# Editing a nanobody against a DUF2442 domain-containing protein

The starting nanobody sat against a DUF2442 domain-containing protein from Gammaproteobacteria, using two loops, CDR2 and CDR3. All structures and binding effects described here were computed from models of the complex, not measured.

Target sequence: MTARLIAAWPLERYQIWLAYADGTEGAVDLEDQLAPWSLEPLRDLREFRRLKLDRGQNLLVWPNGIELDPTVLHREIKLRRRRKRVGFR

Starting nanobody: QVQLVESGGGLVQAGGSLRLSCAASRRDVSNYAMAWFRQAPGKEREFVAKIMPFSGGTTYGDSVKGRFTISRDNAEYLVYLQMDSLKPEDTAVYYCAANSGVIVTNSPDQYDYWGQGTQVTVSS

Here is the predicted structure of the unmutated complex.
């Protein structure tokens, strides 16, 4: 089932907190995802913090058509919590 | 390794319609954002449309919004571009592309896999 995101907000640096309708929540760090040239604007933390939740499409969005499908991250958070909380940030 | 193959291009009169198809060689492409880009001679590659893997959210370039529709059939590993109300300005080679990463953009450099392209020619 597609994981519906109900809240997202920036933490320190390139981390974001995600909360899903099924009660799953956790932080993810997107720093390693920002290497491509087209993502250079998001390396400015002021721009990175402009993320928004598009509830109608269930997407995280930034200006200029930069998007993230939160279902990818929901599976990552669930897998990390099931395997053990030690080592997860 | 993902291979993408476009089909459905051809010659069409202005006002007409075409449907492009993009076939993927692997089933895990159903987890990728898929996009169409186009390139006219002497121009840079232009974003046309993208579809997100799980939400199904779609985005269109300003020049095609309202006329083109992207869709996907994950059971058959197919992505479509329905092109209606075609104009001579839509003449280009159309490319299918896939992004296996987490963050998706409208820029070509974000896409890891590309097809060879299919020519669309719209006559006036």
């Amino acid at each position: 089932m597609t994981a519906r995101l109900i809240a997202a907000w920036p933490l320190e640096r390139y981390q974001i907190w995600l909360a899903y309708a099924d009660g799953t929540e956790g932080a993810v760090d997107l720093e390693d995802q920002l290497a491509p040239w087209s993502l250079e604007p998001l390396r400015d933390l002021r721009e990175f913090r402009r993320l928004k939740l598009d509830r109608g499409q269930n997407l995280l969005v930034w200006p200029n058509g930069i998007e993230l499908d939160p279902t990818v991250l929901h599976r990552e958070i669930k897998l990390r919590r099931r395997r053990k909380r030690v080592g997860f940030r | 390794q993902v291979q993408l193959v476009e089909s459905g291009g051809g010659l069409v009169q202005a006002g007409g319609s075409l449907r492009l198809s993009c076939a993927a060689s692997r089933r895990d492409v159903s987890n990728y954002a898929m996009a169409w880009f186009r390139q006219a001679p002497g121009k840079e590659r232009e974003f046309v449309a993208k579809i997100m893997p799980f939400s199904g959210g779609t985005t269109y370039g300003d020049s095609v919004k309202g006329r083109f529709t992207i869709s996907r059939d994950n059971a058959e590993y197919l992505v479509y571009l329905q092109m209606d109300s075609l104009k001579p300005e839509d003449t280009a080679v159309y490319y299918c592309a896939a992004n296996s990463g987490v963050i998706v953009t409208n820029s070509p450099d974000q896409y890891d896999y590309w097809g060879q392209g299919t020519q669309v020619t719209v006559s006036s």

Residues are numbered sequentially along each chain, not by an antibody scheme. CDR2 lay against target Gln57 to Leu59 and the stretch from Gly65 to Arg75, where nanobody Lys50 formed a salt bridge with target Glu67. CDR3 made a backbone hydrogen bond to that glutamate and covered target Gln33, Ser38, Leu39, Ile66 and Leu68. Each mutant was built on and compared with the reference, the best design so far, which initially was this one.

## Mutant 1: T58R

Thr58 in CDR2 only grazed target Gln57. Replacing it with arginine was computed to be unfavorable. Arg58 made a backbone hydrogen bond to Gln57, but nanobody Pro53 lost its packing on target Asp69. The loop may have shifted, gaining one contact at another's expense.

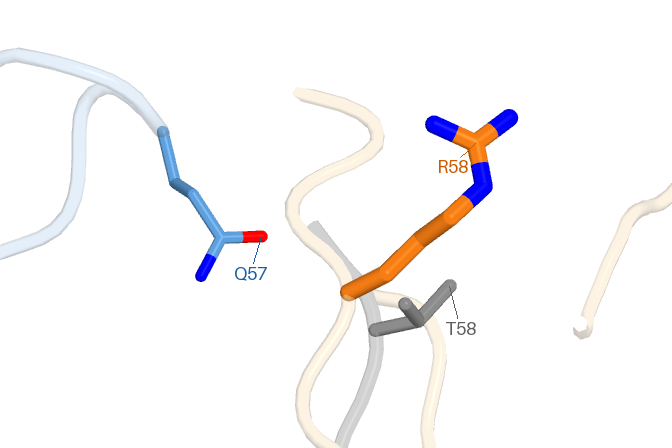
T58R beside target Gln57, with the old side chain in gray, the new one in orange and the target in blue. These views use one predicted model apiece and draw its polar contacts as dashes; the discussion ignores those that don't recur across predictions.

## Mutant 2: I103T

Ile103 in CDR3 packed against target Gln33 and Leu39. Threonine here was predicted to be severely damaging, leaving no reliable binding pose. A shorter, more polar side chain probably covered this largely hydrophobic patch poorly.

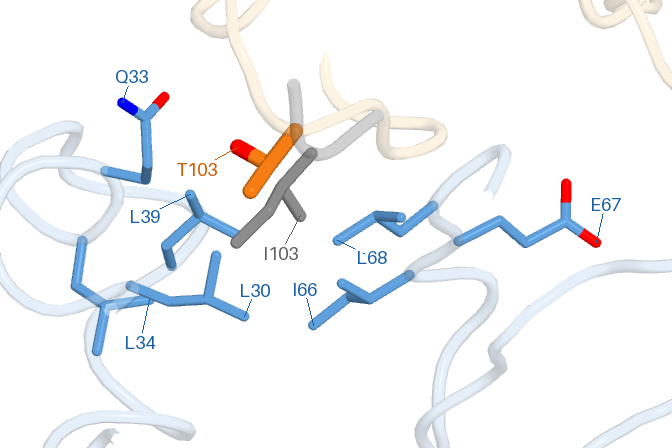
I103T, overlaid on the reference pose, among target residues including Gln33, Leu39 and Ile66.

## Mutant 3: G57D

Gly57 in CDR2 lightly brushed target Gln57 and Leu59. The aspartate mutant ranked far lower and could not be placed with confidence. Its negative charge may have been unwelcome near target Glu67.

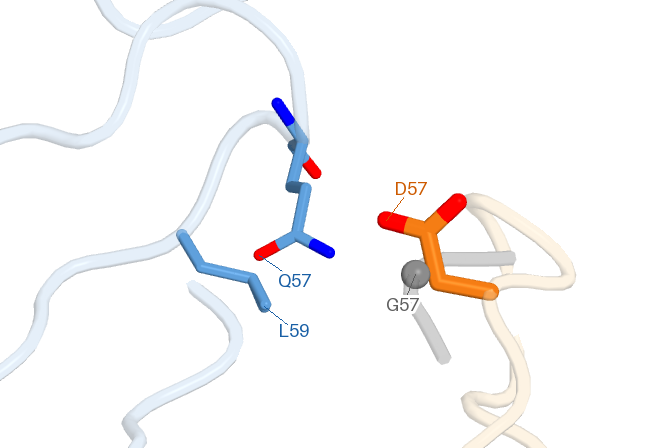
G57D near target Gln57 and Leu59.

## Mutant 4: S55K, T58L and I103L

Ser55 in CDR2 hydrogen-bonded to target Asp69 and the Gln57 backbone, and packed on target Asn58 and Leu59. Nanobody Thr58 skimmed target Gln57, while Ile103 rested on target Gln33 and Leu39. The triple mutant was inferior by the score and had no dependable pose. Lysine may have been too long for the serine's niche, but no single edit could be blamed.

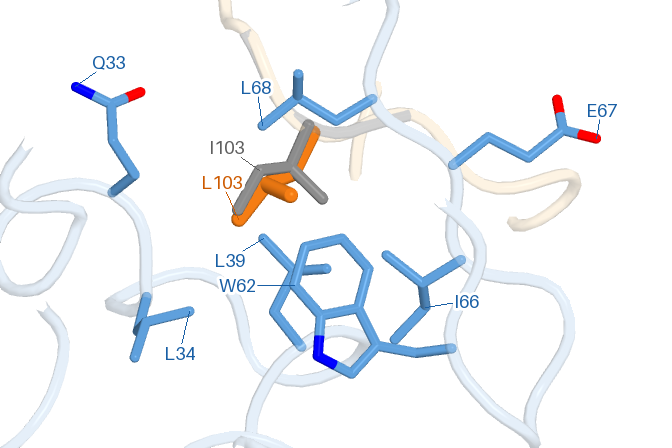
I103L, one edit of this mutant, with target residues including Leu39, Trp62 and Ile66.

## Mutant 5: M52I

Met52 in CDR2 lay across target Leu59, Glu67, Leu68 and Asp69. Isoleucine was computed to be strongly unfavorable, and no convincing pose emerged. Both residues are hydrophobic, so shape was the likelier problem: isoleucine branches at the beta carbon, right beside the backbone.

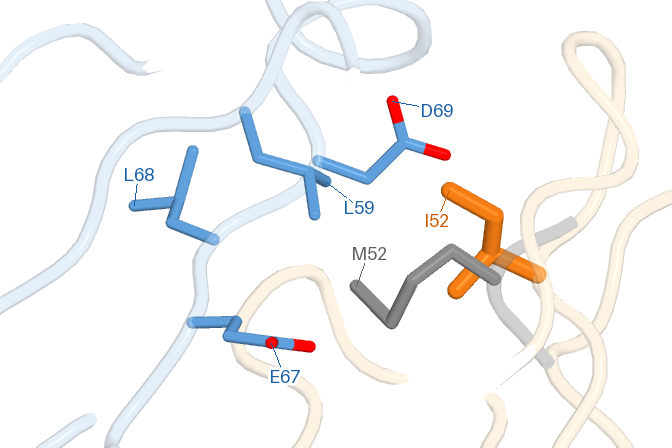
M52I against target Leu59, Glu67, Leu68 and Asp69.

## Mutant 6: V104Q

Val104 in CDR3 formed a backbone-to-backbone hydrogen bond with target Glu67. With glutamine, the design ranked much lower and its placement became uncertain. Glutamine could make the same bond, so the contacts did not explain this. Valine's preference for an extended backbone may have helped present the loop.

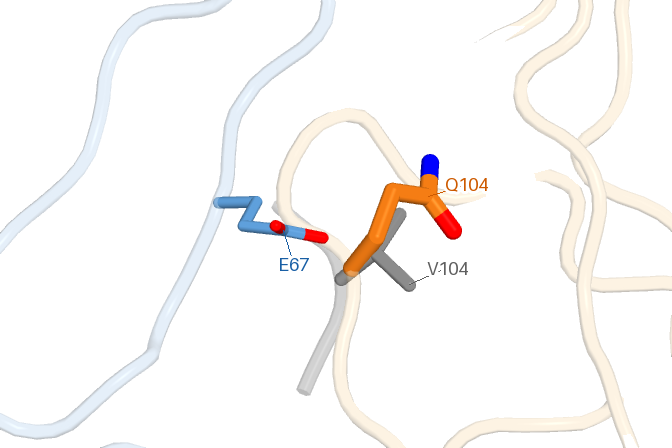
V104Q next to target Glu67.

## Mutant 7: S55D

Nanobody Ser55 bridged the target's Gln57 backbone and Asp69 through hydrogen bonds. Aspartate was predicted to be highly damaging, with no trustworthy pose. It lacks serine's hydroxyl donor and would bring a negative charge up to Asp69, either of which could account for the loss.

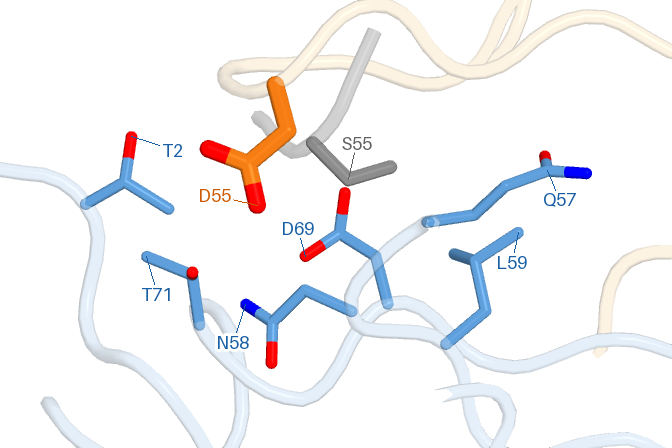
S55D, overlaid on the reference pose, with target residues including Gln57, Asn58, Leu59 and Asp69.

## Mutant 8: I103V

This edit trimmed a carbon from nanobody Ile103, which touched target Gln33 and Leu39. The mutant was far inferior by the score and lacked a reliable pose. Valine failed like threonine despite being nonpolar, suggesting that this position needed reach as well as hydrophobicity.

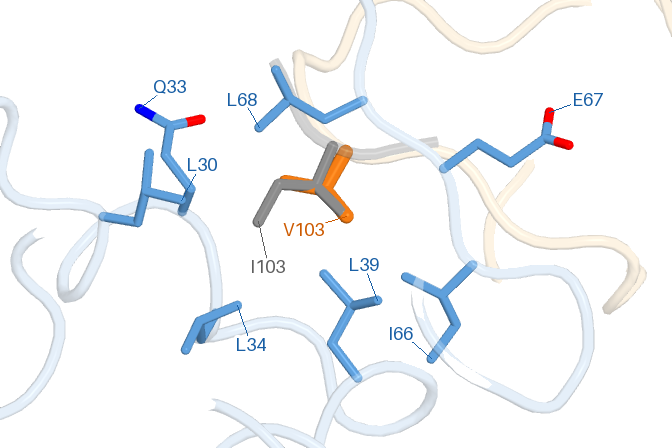
I103V among target residues including Gln33, Leu39 and Leu68.

## Mutant 9: T59S

Thr59 in CDR2 hydrogen-bonded to target Glu67. Serine was computed to be favorable, and this mutant became the reference. Ser59 only grazed Glu67, and nanobody Pro53 stopped packing on target Asp69. These losses did not explain the gain, though they suggested that the threonine's hydrogen bond was dispensable.

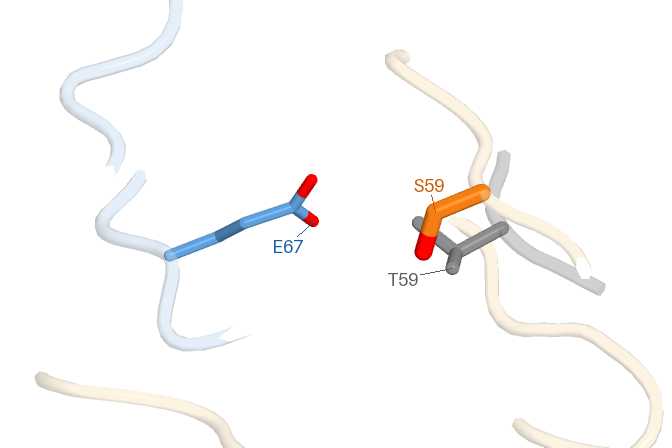
T59S beside target Glu67.

## Mutant 10: F54R

In the T59S reference, Phe54 of CDR2 packed on target Asp69, Thr71 and Val72, and made backbone hydrogen bonds to target Thr2 and Asp69. Arginine ranked far lower, without a credible pose. Its charged tip may have suited this surface poorly, particularly with target Arg75 nearby.

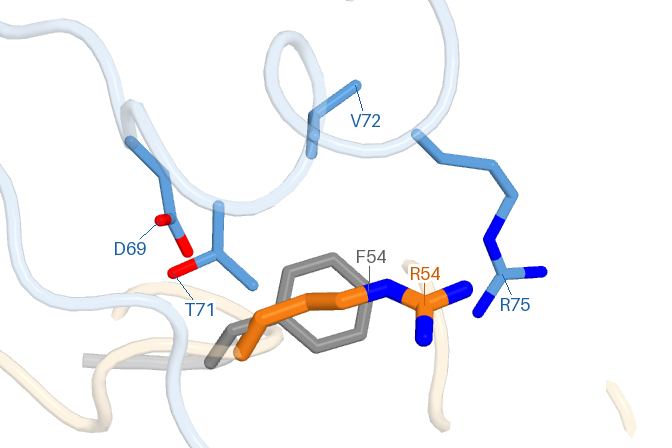
F54R with target Asp69, Thr71, Val72 and Arg75.

## Mutant 11: G57R, I103M and S107G

Nanobody Gly57 brushed target Gln57 and Leu59, Ile103 packed on target Gln33, Leu39 and Leu68, and Ser107 in CDR3 grazed target Ser38. Together the edits were predicted to be damaging.

Arg57 hydrogen-bonded to target Gln57, packed on target Leu59 and formed a salt bridge with target Glu67. Met103 reached target Leu34, Trp62 and Ile66, Gly107 had no lasting contact, and nanobody Asp109 gained hydrogen bonds to target Trp37 and Ser38. However, nanobody Lys50 and Ser55 lost their bonds to the backbones of target Gly65 and Gln57, respectively. The new contacts may have displaced useful ones, although the edits' effects could not be separated.

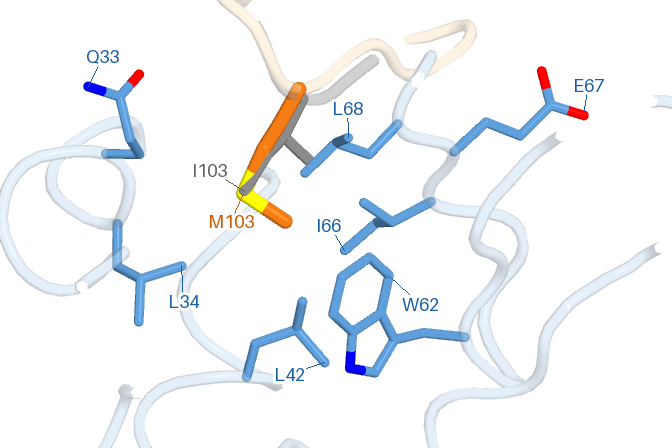
I103M, one edit of this mutant, with target residues including Leu34, Trp62 and Ile66.

## Mutant 12: G57E

Nanobody Gly57, at the fringe of target Gln57 and Leu59, was changed to glutamate. This was computed to be very unfavorable, and no firm pose was found. Both acids had now lost the pose, whereas the mutant containing Arg57 had kept one. That pointed to repulsion from target Glu67 more than to bulk alone.

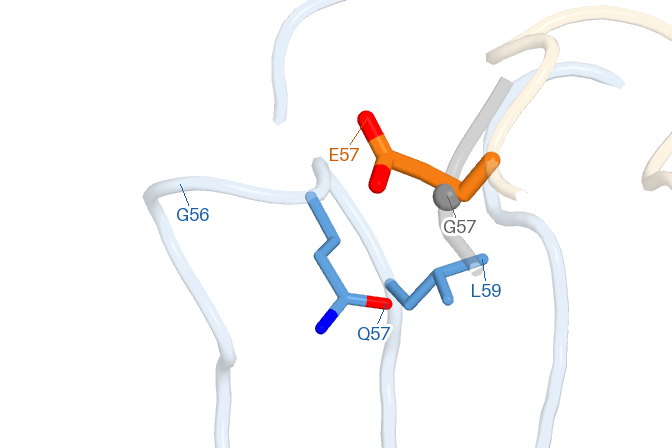
G57E near target Gly56, Gln57 and Leu59.

## Mutant 13: F54S

The ring of nanobody Phe54 covered target Asp69, Thr71 and Val72. Serine proved far inferior by the score, leaving the pose unresolved. So small a side chain probably left that surface uncovered.

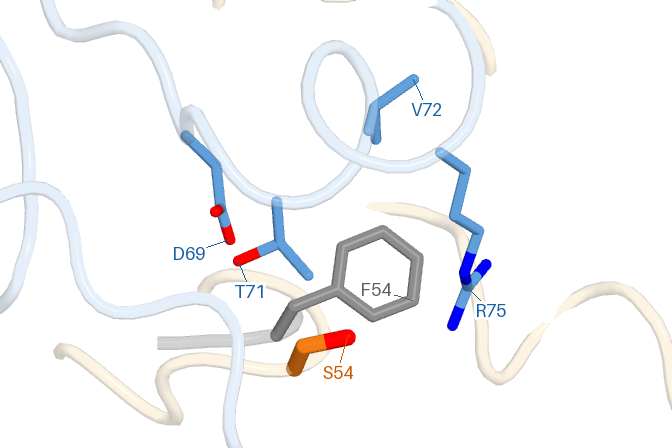
F54S with target Asp69, Thr71, Val72 and Arg75.

## Mutant 14: I103L

Nanobody Ile103, resting on target Gln33, Leu39 and Leu68, was now changed to leucine on its own. The edit was predicted to be advantageous and joined T59S in the reference.

Leu103 kept Leu39 and Leu68, left Gln33 and added target Trp62 and Ile66. Nanobody Pro53, Val102 and Asp109 gained contacts with target Asp69, Leu73 and Trp37, respectively, while Lys50 and Thr58 lost some of theirs. Leucine branches farther from the backbone, which probably let it fill the hydrophobic patch better. In hindsight, mutant 4 more likely suffered from its CDR2 edits.

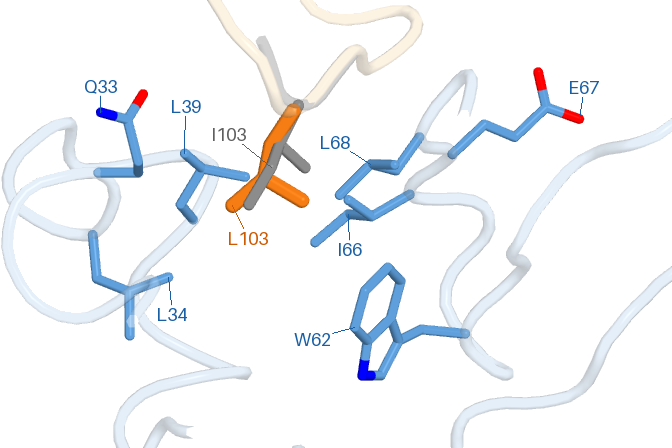
I103L among target residues including Leu39, Trp62, Ile66 and Leu68.

## Mutant 15: F54Q

Nanobody Phe54 still packed on target Asp69, Thr71 and Val72, with backbone bonds to target Thr2 and Asp69. Glutamine ranked lower. Gln54 preserved the Asp69 bond and the packing on Thr71 and Val72, but lost the rest. Although nanobody Pro53 and Gln110 gained contacts, Ser55, Val102 and Thr105 let go of target Leu59, Leu73 and Leu39, respectively. A neutral, medium-length side chain apparently sustained the pose, but with looser packing.

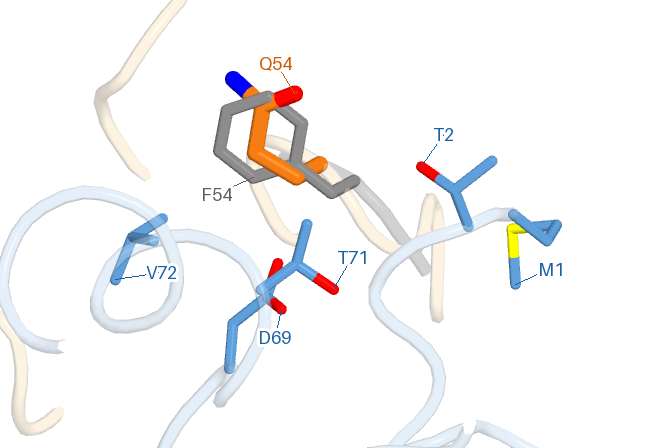
F54Q with target residues including Thr2, Asp69, Thr71 and Val72.

## Mutant 16: M52H, F54Q and V102L

Nanobody Met52 lay on target Leu59 and Glu67 to Asp69, and Phe54 covered target Asp69, Thr71 and Val72. Val102 in CDR3 touched target Gln33, Leu68 and Leu73. The combination was superior by the score and became the reference, with all three edits carried forward.

His52 lost Leu68 but kept the other packing and hydrogen-bonded to Glu67. Gln54 made the same contacts as in mutant 15. Leu102 packed on Gln33 and Leu73 and added a backbone hydrogen bond to Gln33. Since F54Q alone had been unfavorable, the gain probably came from M52H, V102L or an interplay among the edits.

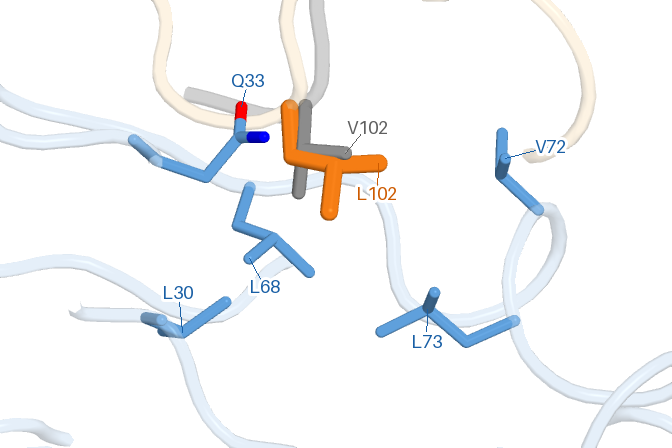
V102L, one edit of this mutant, with target residues including Gln33, Leu68 and Leu73.

## Mutant 17: Y111F

Tyr111 in CDR3 had no persistent contact with the target. Phenylalanine was predicted to be tolerated, ranking about level with the reference, and was not adopted. Phe111 also stayed clear of the target, so the hydroxyl probably mattered little.

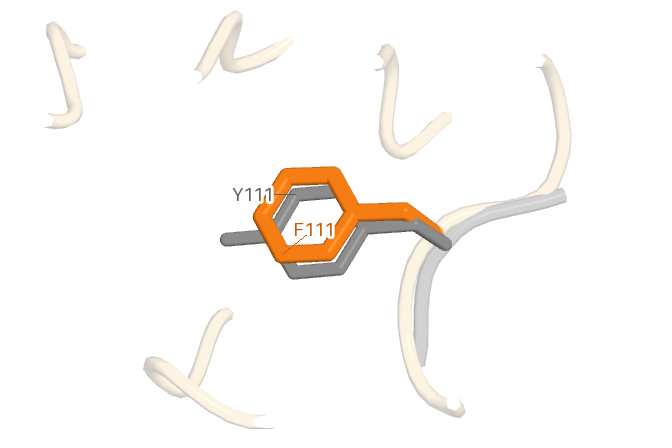
Y111F, with no target residue close enough to be drawn.

## Mutant 18: H52K

Nanobody His52 packed on target Leu59, Glu67 and Asp69 and hydrogen-bonded to Glu67. Lysine was computed to be strongly unfavorable and gave no reliable pose. Nearby acids were evidently not enough to make a positive charge suitable. Lysine may have packed less well than methionine or histidine, or repelled nanobody Lys50.

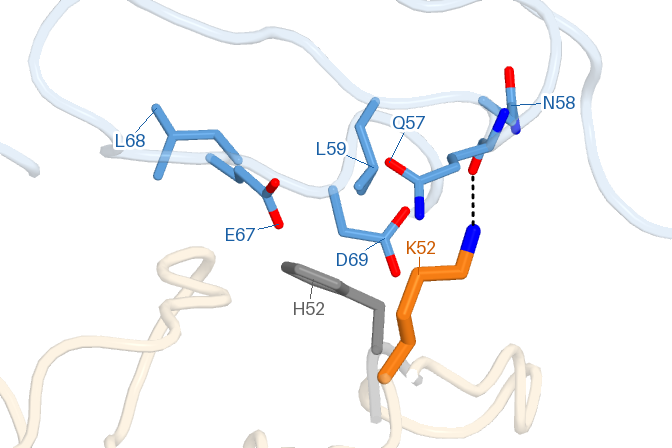
H52K among target residues including Leu59, Glu67 and Asp69.

## The resulting design

The best design was mutant 16, carrying M52H, F54Q, T59S, V102L and I103L. It ranked far higher than the starting nanobody, and its interface was predicted with confidence.

Final nanobody: QVQLVESGGGLVQAGGSLRLSCAASRRDVSNYAMAWFRQAPGKEREFVAKIHPQSGGTSYGDSVKGRFTISRDNAEYLVYLQMDSLKPEDTAVYYCAANSGLLVTNSPDQYDYWGQGTQVTVSS

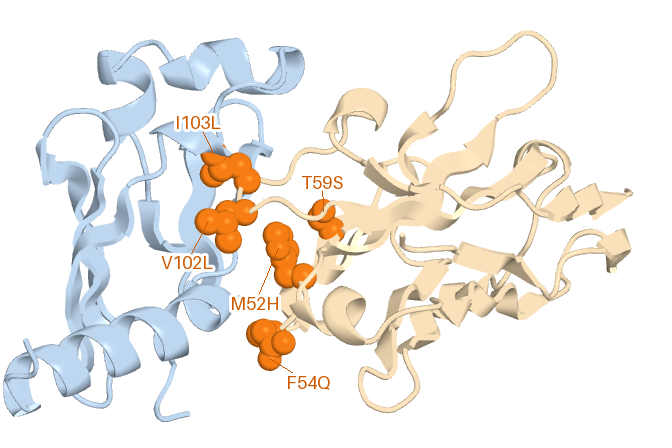
The final complex, with the target in pale blue, the nanobody in pale orange and the side chains that differ from the start as orange spheres.

## What this target wants from a binder

In CDR3, the predictions favored leucine at 103, reaching the hydrophobic patch of target Leu39, Trp62, Ile66 and Leu68, and disfavored the shorter valine and threonine. They supported keeping Val104, whose backbone paired with target Glu67. Leu102 fitted against target Gln33 and Leu73, though it was tested only in combination.

In CDR2, the best model engaged target Glu67 through Lys50 and His52. Position 52 accepted methionine or, alongside other edits, histidine, but not isoleucine or lysine. Position 54 appeared to need an uncharged side chain large enough to cover target Thr71 and Val72, with phenylalanine preferred over glutamine when compared directly. Serine suited both 55 and 59.

The predictions argued against acids at nanobody positions 55 and 57, near the target's own Asp69 and Glu67, and against arginine at 54 or 58. Overall, they favored a close fit over simply adding charge or hydrogen bonds.